# Substitutions in a minibinder against a cyanobacterial PqqD family protein

The target was a PqqD family protein from Cyanophyceae, possibly a single domain of it, and the binder was an 89-residue minibinder.

Target sequence: MTALQTLTVADDGFGFDTSTGETYTLNSCGHLVLQQLQQGKNRTQIALLLSEQFGIAQSSTERDVSDFMQQLEMLGFIQSNLAGVKR

Starting binder: SFIRYILEAPGLSDEIVERILEVVEREAGPENVRLEYDENGEALIIFNLPAGEDIMERIREIMRKVRDVIENSELLSEMVRLRIAEVLN

Structure prediction before any mutation:
């Protein structure tokens, strides 16, 4: 959980982790989801935001957020029991 | 000397991984790039770049091109990590 706050992402999606020196790139939607997670939003809040902003069914955005959180878990930014694995 | 990088893209499809591989091969030269898989079956793209004053600019350009690949994919939210594996002398 704590590693999520060390990731700084520029407007162009280029990310840098100040704790490890590793670099990242995120697509536009991934950057938005990361920002919302860093603000403490939960999966449902983020999925609703994406659904409204992109005009995509909420069932699809819920899947996307869950998949992205699993990706963050695989990279060590969040723990599995907080990511809601298999959602 | 060279720096070895590992580009990690867990959860990406084989199609997207192949497109990323093509970007990296164009930037680093195909002879300096290989595709491996970790114990979970996730792709690792391993490549070497010459150490030098411009290496961070080269990395930023590679990552920008990788972002273009994942921006244009069917996947909505994605990220890719790049880390240094070792320095080769």
């Amino acid at each position: 959980m704590t590693a999520l706050q060390t990731l700084t992402v520029a407007d162009d999606g280029f990310g840098f982790d100040t704790s490890t020196g590793e670099t990242y790139t995120l697509n536009s939607c991934g950057h938005l989801v990361l920002q919302q997670l860093q603000q403490g939003k939960n999966r449902t809040q983020i999925a609703l935001l994406l659904s409204e902003q992109f005009g995509i069914a909420q069932s699809s955005t819920e899947r996307d957020v869950s998949d992205f959180m699993q990706q963050l878990e695989m990279l060590g930014f969040i723990q599995s029991n907080l990511a809601g694995v298999k959602r | 000397s060279f720096i070895r990088y590992i580009l990690e893209a867990p959860g990406l499809s084989d199609e997207i991984v192949e497109r990323i591989l093509e970007v990296v091969e164009r930037e680093a030269g195909p002879e300096n790039v290989r595709l491996e898989y970790d114990e979970n079956g996730e792709a690792l793209i391993i490549f070497n770049l010459p150490a030098g004053e411009d290496i961070m600019e080269r990395i930023r350009e590679i990552m920008r091109k990788v972002r273009d690949v994942i921006e244009n994919s069917e996947l909505l939210s994605e990220m890719v990590r790049l880390r240094i594996a070792e320095v080769l002398n």

The target's site combined an exposed strand, Gly21 to Leu26, with neighbouring loops and a helical face bearing Cys29, Val33, Phe68, Leu72 and Leu75. All structures and outcomes here came from computation rather than experiment. Below, substituted residues are the binder's, and the partners they touch are the target's.

## Round 1: Ser77Pro and Val80Tyr

Loop residue Ser77 touched Cys29 and Phe68 and hydrogen-bonded to Asp64, while Val80 paired backbones with Thr25. With both swapped, the binder ended up stronger in the prediction and became the running best. Pro77 traded the hydrogen bonds for packing on Val33 and Asp64, and Tyr80 added packing on Thr25. Either gain in nonpolar contact may have helped.

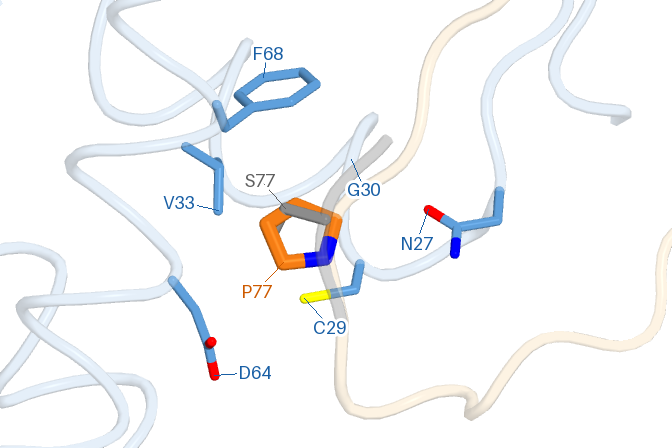
Ser77Pro near Cys29, Val33, Asp64 and Phe68, with the old side chain gray, the new one orange and target residues blue. In every panel, a dashed line is a polar contact in that particular model; the text goes by what most predictions agree on, which may be fewer bonds.

## Round 2: Pro77Trp, Glu78Arg and Met79His

Pro77 lay against the helical face, Glu78 bonded to Asn27, and Met79 sat among Tyr24, Leu26, Phe68, Leu72 and Leu75. The predicted verdict was severe impairment. No reliable complex emerged; placing polar histidine among hydrophobic residues was one plausible cause.

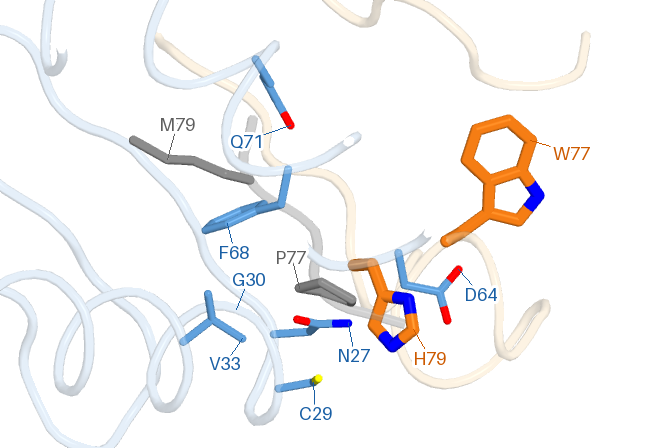
Met79His and Pro77Trp, overlaid on the earlier pose, near Cys29, Phe68 and Gln71.

## Round 3: Pro77Tyr and Tyr80Leu

Pro77 touched Cys29, Val33, Asp64 and Phe68, and Tyr80 rested on Thr25. Once these substitutions were introduced, the modelled interaction persisted about unchanged, and the running best stayed. Both new residues kept those contacts, and Tyr77 also reached Leu50, suggesting room for a larger ring.

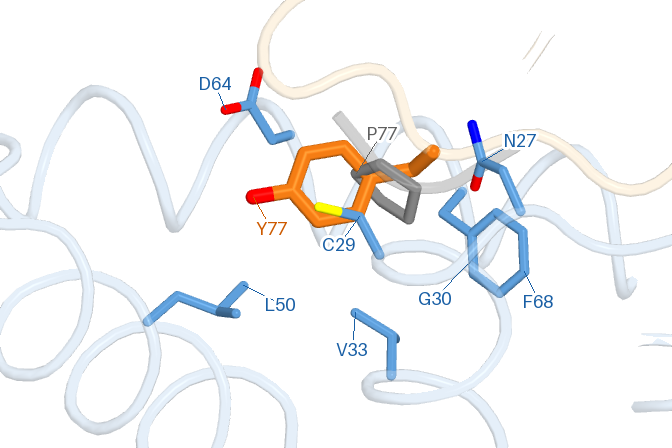
Pro77Tyr near Cys29, Val33, Leu50 and Phe68.

## Round 4: Arg60Met, Glu74Lys and Met79Phe

Arg60, in the second helix, formed a salt bridge with Asp12; Glu74 had no steady partner; Met79 occupied the hydrophobic cluster. Swapping all three gave a far weaker predicted binder, with no dependable pose. Methionine could not supply the salt bridge, and rigid phenylalanine may have fitted the cluster poorly.

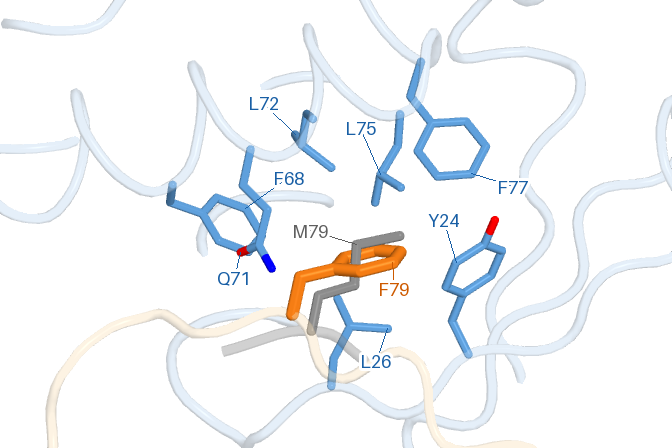
Met79Phe among Tyr24, Leu26, Phe68 and Leu72.

## Round 5: Glu78Gln and Leu82Ala

Both positions paired backbones with the target, Glu78 with Asn27 and Leu82 with Thr23. The pair was a probable improvement in the model and became the running best. Gln78 added a side-chain hydrogen bond to Asn27, and Ala82 gained another backbone bond to Thr23. Glutamine's amide, both donor and acceptor, probably suited asparagine, though the two effects were not separated.

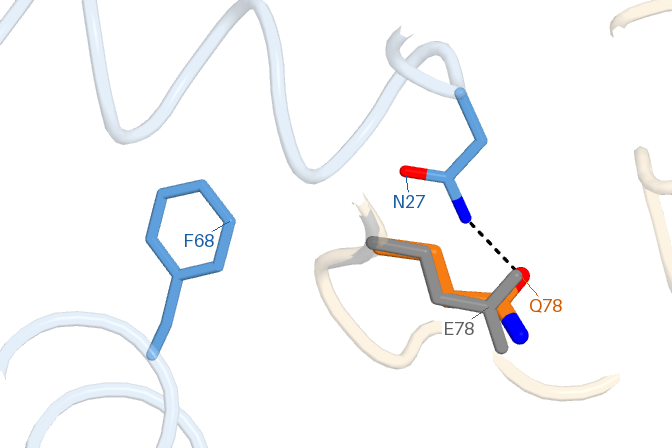
Glu78Gln beside Asn27 and Phe68.

## Round 6: Leu76Tyr and Ala82Ile

Leu76 touched Asp64 and bonded through its backbone to Asn27, and Ala82 paired with Thr23. Once both were replaced, the predicted interaction weakened sharply. Their own contacts survived, and small losses elsewhere, at Phe14 and Asp12, did little to explain the drop.

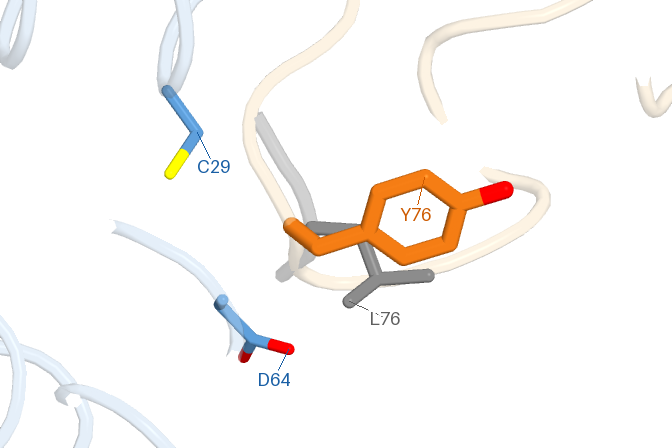
Leu76Tyr near Cys29 and Asp64.

## Round 7: Arg60Met, Glu71Gln and Tyr80Arg

Arg60 bridged to Asp12, Glu71 hydrogen-bonded to Ser28, and Tyr80 lay on Thr25. With these swapped, the binder was expected to be much weaker. It could not be placed reliably. As in round 4, removing the salt bridge was a suspect, but not the only one.

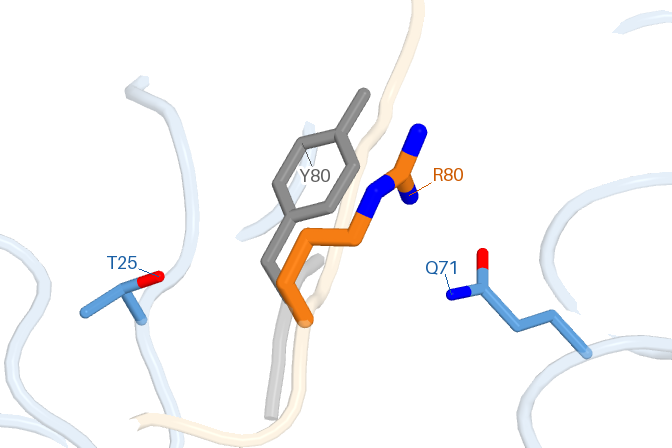
Tyr80Arg near the target's Thr25 and Gln71.

## Round 8: Arg60Lys and Ala82Met

Arg60 touched Phe14 as well as Asp12, and Ala82 paired with Thr23. The computed result was a major impairment, without a trustworthy pose. Lysine kept the charge, so arginine's reach and shape may have mattered, or methionine may have disturbed the strand.

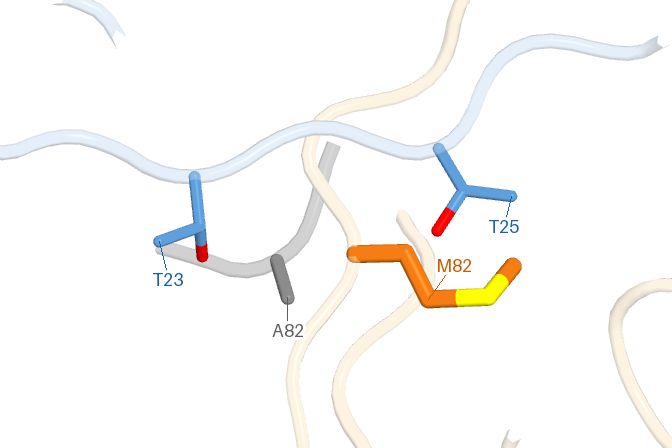
Ala82Met near Thr23 and Thr25.

## Round 9: Arg64Glu and Tyr80Gln

The binder's Arg64 leaned on Asp12, and Tyr80 on Thr25. Once both were substituted, the modelled interaction weakened greatly. Gln80 kept its contacts, but Glu64 put a negative charge close to Asp12, where repulsion was likely. The side-chain bond from the binder's Gln78 to Asn27 also disappeared.

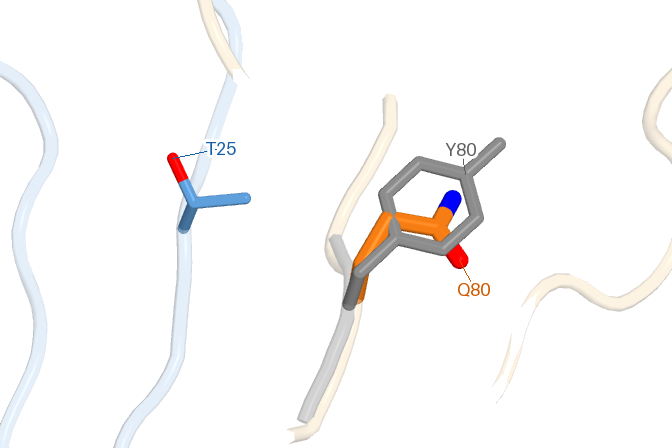
Tyr80Gln beside Thr25.

## Round 10: Ile59Met, Arg67Tyr and Pro77Ala

Ile59 grazed Phe14 and Thr23, Arg67 hydrogen-bonded to Ser28 and the backbones of Asp12 and Leu26, and Pro77 met the helical face. The swaps left a far weaker predicted binder. Met59 changed little, but Tyr67 made none of those bonds and Ala77 lost Val33 and Asp64. Either loss could have contributed.

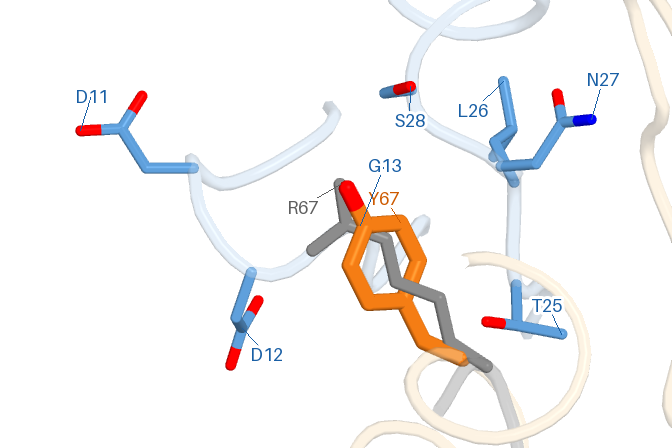
Arg67Tyr near Asp12, Leu26, Asn27 and Ser28.

## Round 11: Arg67His, Asn72Ala and Ala82Leu

Arg67 bonded around Asp12 and Leu26, Asn72 had no lasting contact, and Ala82 paired with Thr23. Severe impairment was predicted, and no credible pose was found. This was another setback involving a larger residue 82, although the starting design had accommodated leucine there.

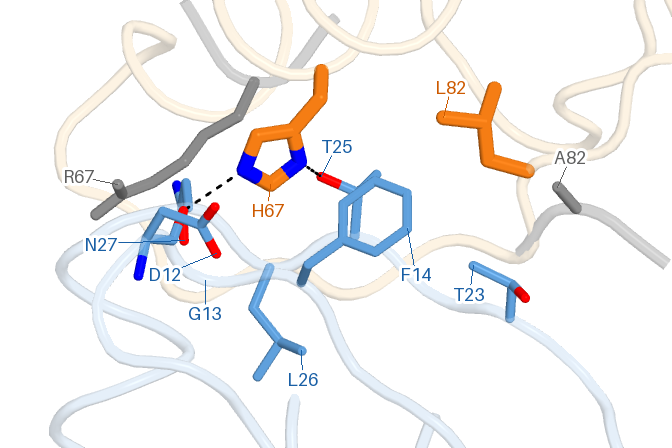
Arg67His and Ala82Leu near Asp12, Thr23 and Leu26.

## Round 12: Arg67His, Glu71Phe and Glu74Ser

Arg67 and Glu71 both hydrogen-bonded to Ser28, while Glu74 had no regular partner. Once all three were replaced, the predicted interaction strengthened, giving a new running best. His67 kept only the bond to the Leu26 backbone, Phe71 packed across Thr25, Leu26 and Asn27, and Ser74 brushed Asn27. Aromatic packing may have outweighed the lost bonds. Arg67His alone evidently did not account for round 11.

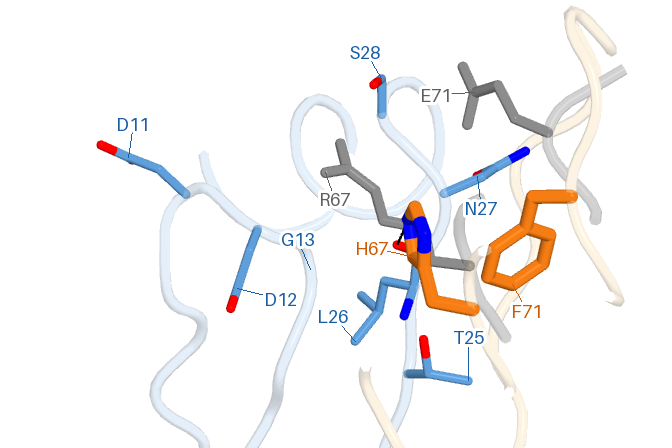
Arg67His and Glu71Phe near Thr25, Leu26, Asn27 and Ser28.

## Round 13: Leu76Gly and Gln78Lys

Leu76 touched Asp64, and Gln78's side chain bonded to Asn27. With both swapped, the binder ended up far weaker in the model. Those contacts vanished, and the binder's Leu75 left the target's Phe54 and Ile56. Glycine may have loosened the loop.

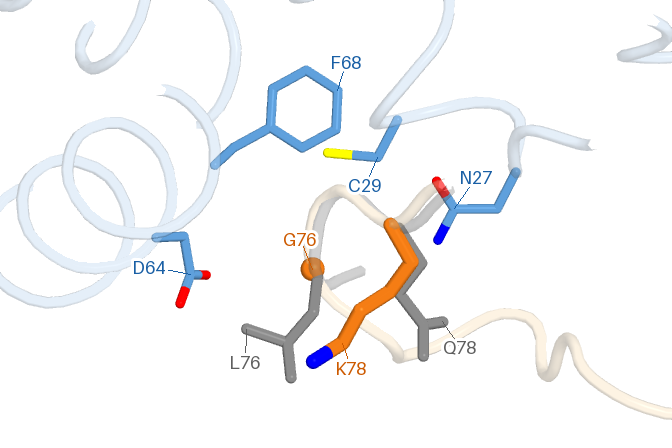
Gln78Lys and Leu76Gly near Asn27, Cys29 and Asp64.

## Round 14: Gln78Arg and Arg81Tyr

Gln78 engaged Asn27, while Arg81 formed a salt bridge with Glu22 and touched Tyr24 and Leu75. The prediction was a large impairment. Arg78 kept only backbone bonds, Tyr81 kept only Tyr24, and the binder's Arg60 lost its bridge to Asp12. Losing both charge pairs probably hurt.

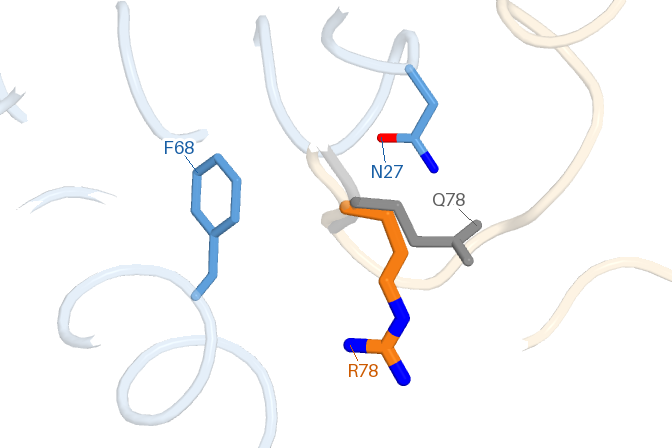
Gln78Arg beside Asn27 and Phe68.

## Round 15: Glu61Arg and Gln78Lys

Glu61 had no steady partner, and Gln78 bonded to and packed against Asn27. Once these substitutions were introduced, the computed interaction weakened markedly. Arg61 found no partner either, while Lys78 retained only backbone bonds. This pointed towards position 78, though an indirect effect of Arg61 remained possible.

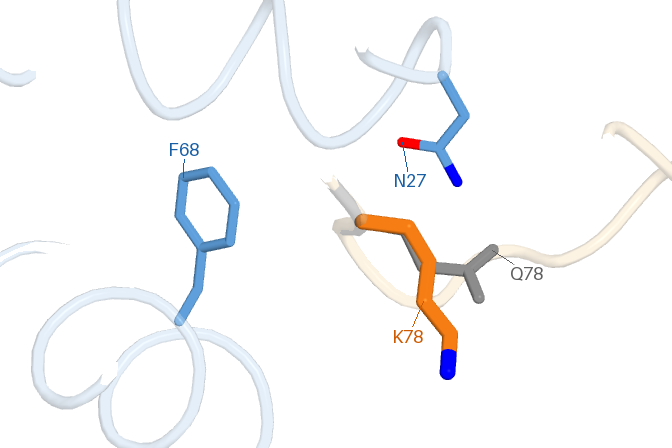
Gln78Lys beside Asn27 and Phe68.

## Round 16: His67Gln and Phe71Tyr

His67 bonded to the Leu26 backbone, and Phe71 covered Thr25 to Asn27. Swapping both produced a much weaker predicted binder. Gln67 gained contacts with Thr25 and Asn27, but Tyr71 had no steady contact. The ring's lost packing was the likelier cause, perhaps because the added hydroxyl fitted poorly.

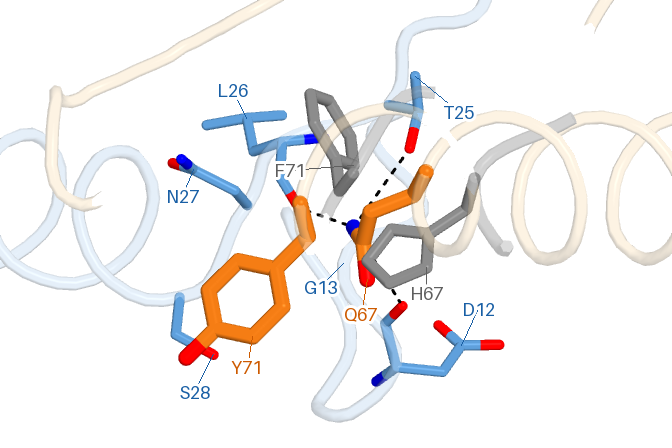
His67Gln and Phe71Tyr near Thr25, Leu26 and Asn27.

## The best design and what the target favored

The round 12 design was best overall, with a confidently modelled interface and far better predicted binding than the start. It carried Ser77Pro, Val80Tyr, Glu78Gln, Leu82Ala, Arg67His, Glu71Phe and Glu74Ser.

Final binder: SFIRYILEAPGLSDEIVERILEVVEREAGPENVRLEYDENGEALIIFNLPAGEDIMERIREIMRKVHDVIFNSSLLPQMYRARIAEVLN

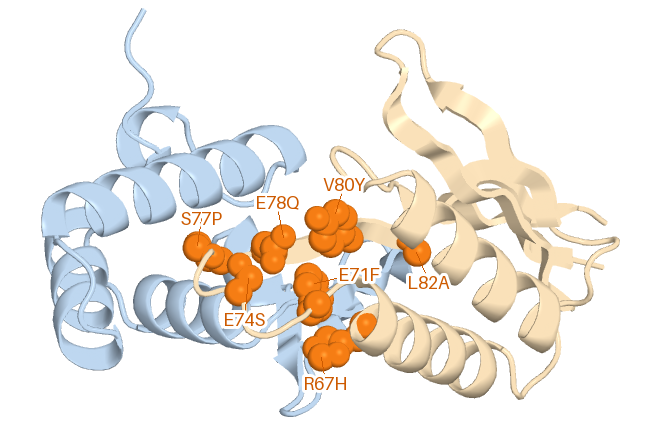
The final complex, with the target pale blue, the binder pale orange and side chains that differ from the start as orange spheres.

The predictions favored a binder strand whose residues 78, 80 and 82 paired with the target's Asn27, Thr25 and Thr23, with a neutral amide at 78 and probably a small side chain at 82. Nonpolar packing came from the binder's flexible Met79 in the hydrophobic cluster, a ring such as proline or tyrosine at 77, Leu76 beside it, and Phe71 over the target's strand. The binder's Arg60 and Arg81 complemented the target's Asp12 and Glu22.

The predictions disfavored designs with a positive charge at binder position 78, an acid near the target's Asp12, tyrosine at 71, or replacements for Arg60, Leu76, Met79 or Arg81. Since every round combined substitutions, each of these preferences remained an inference.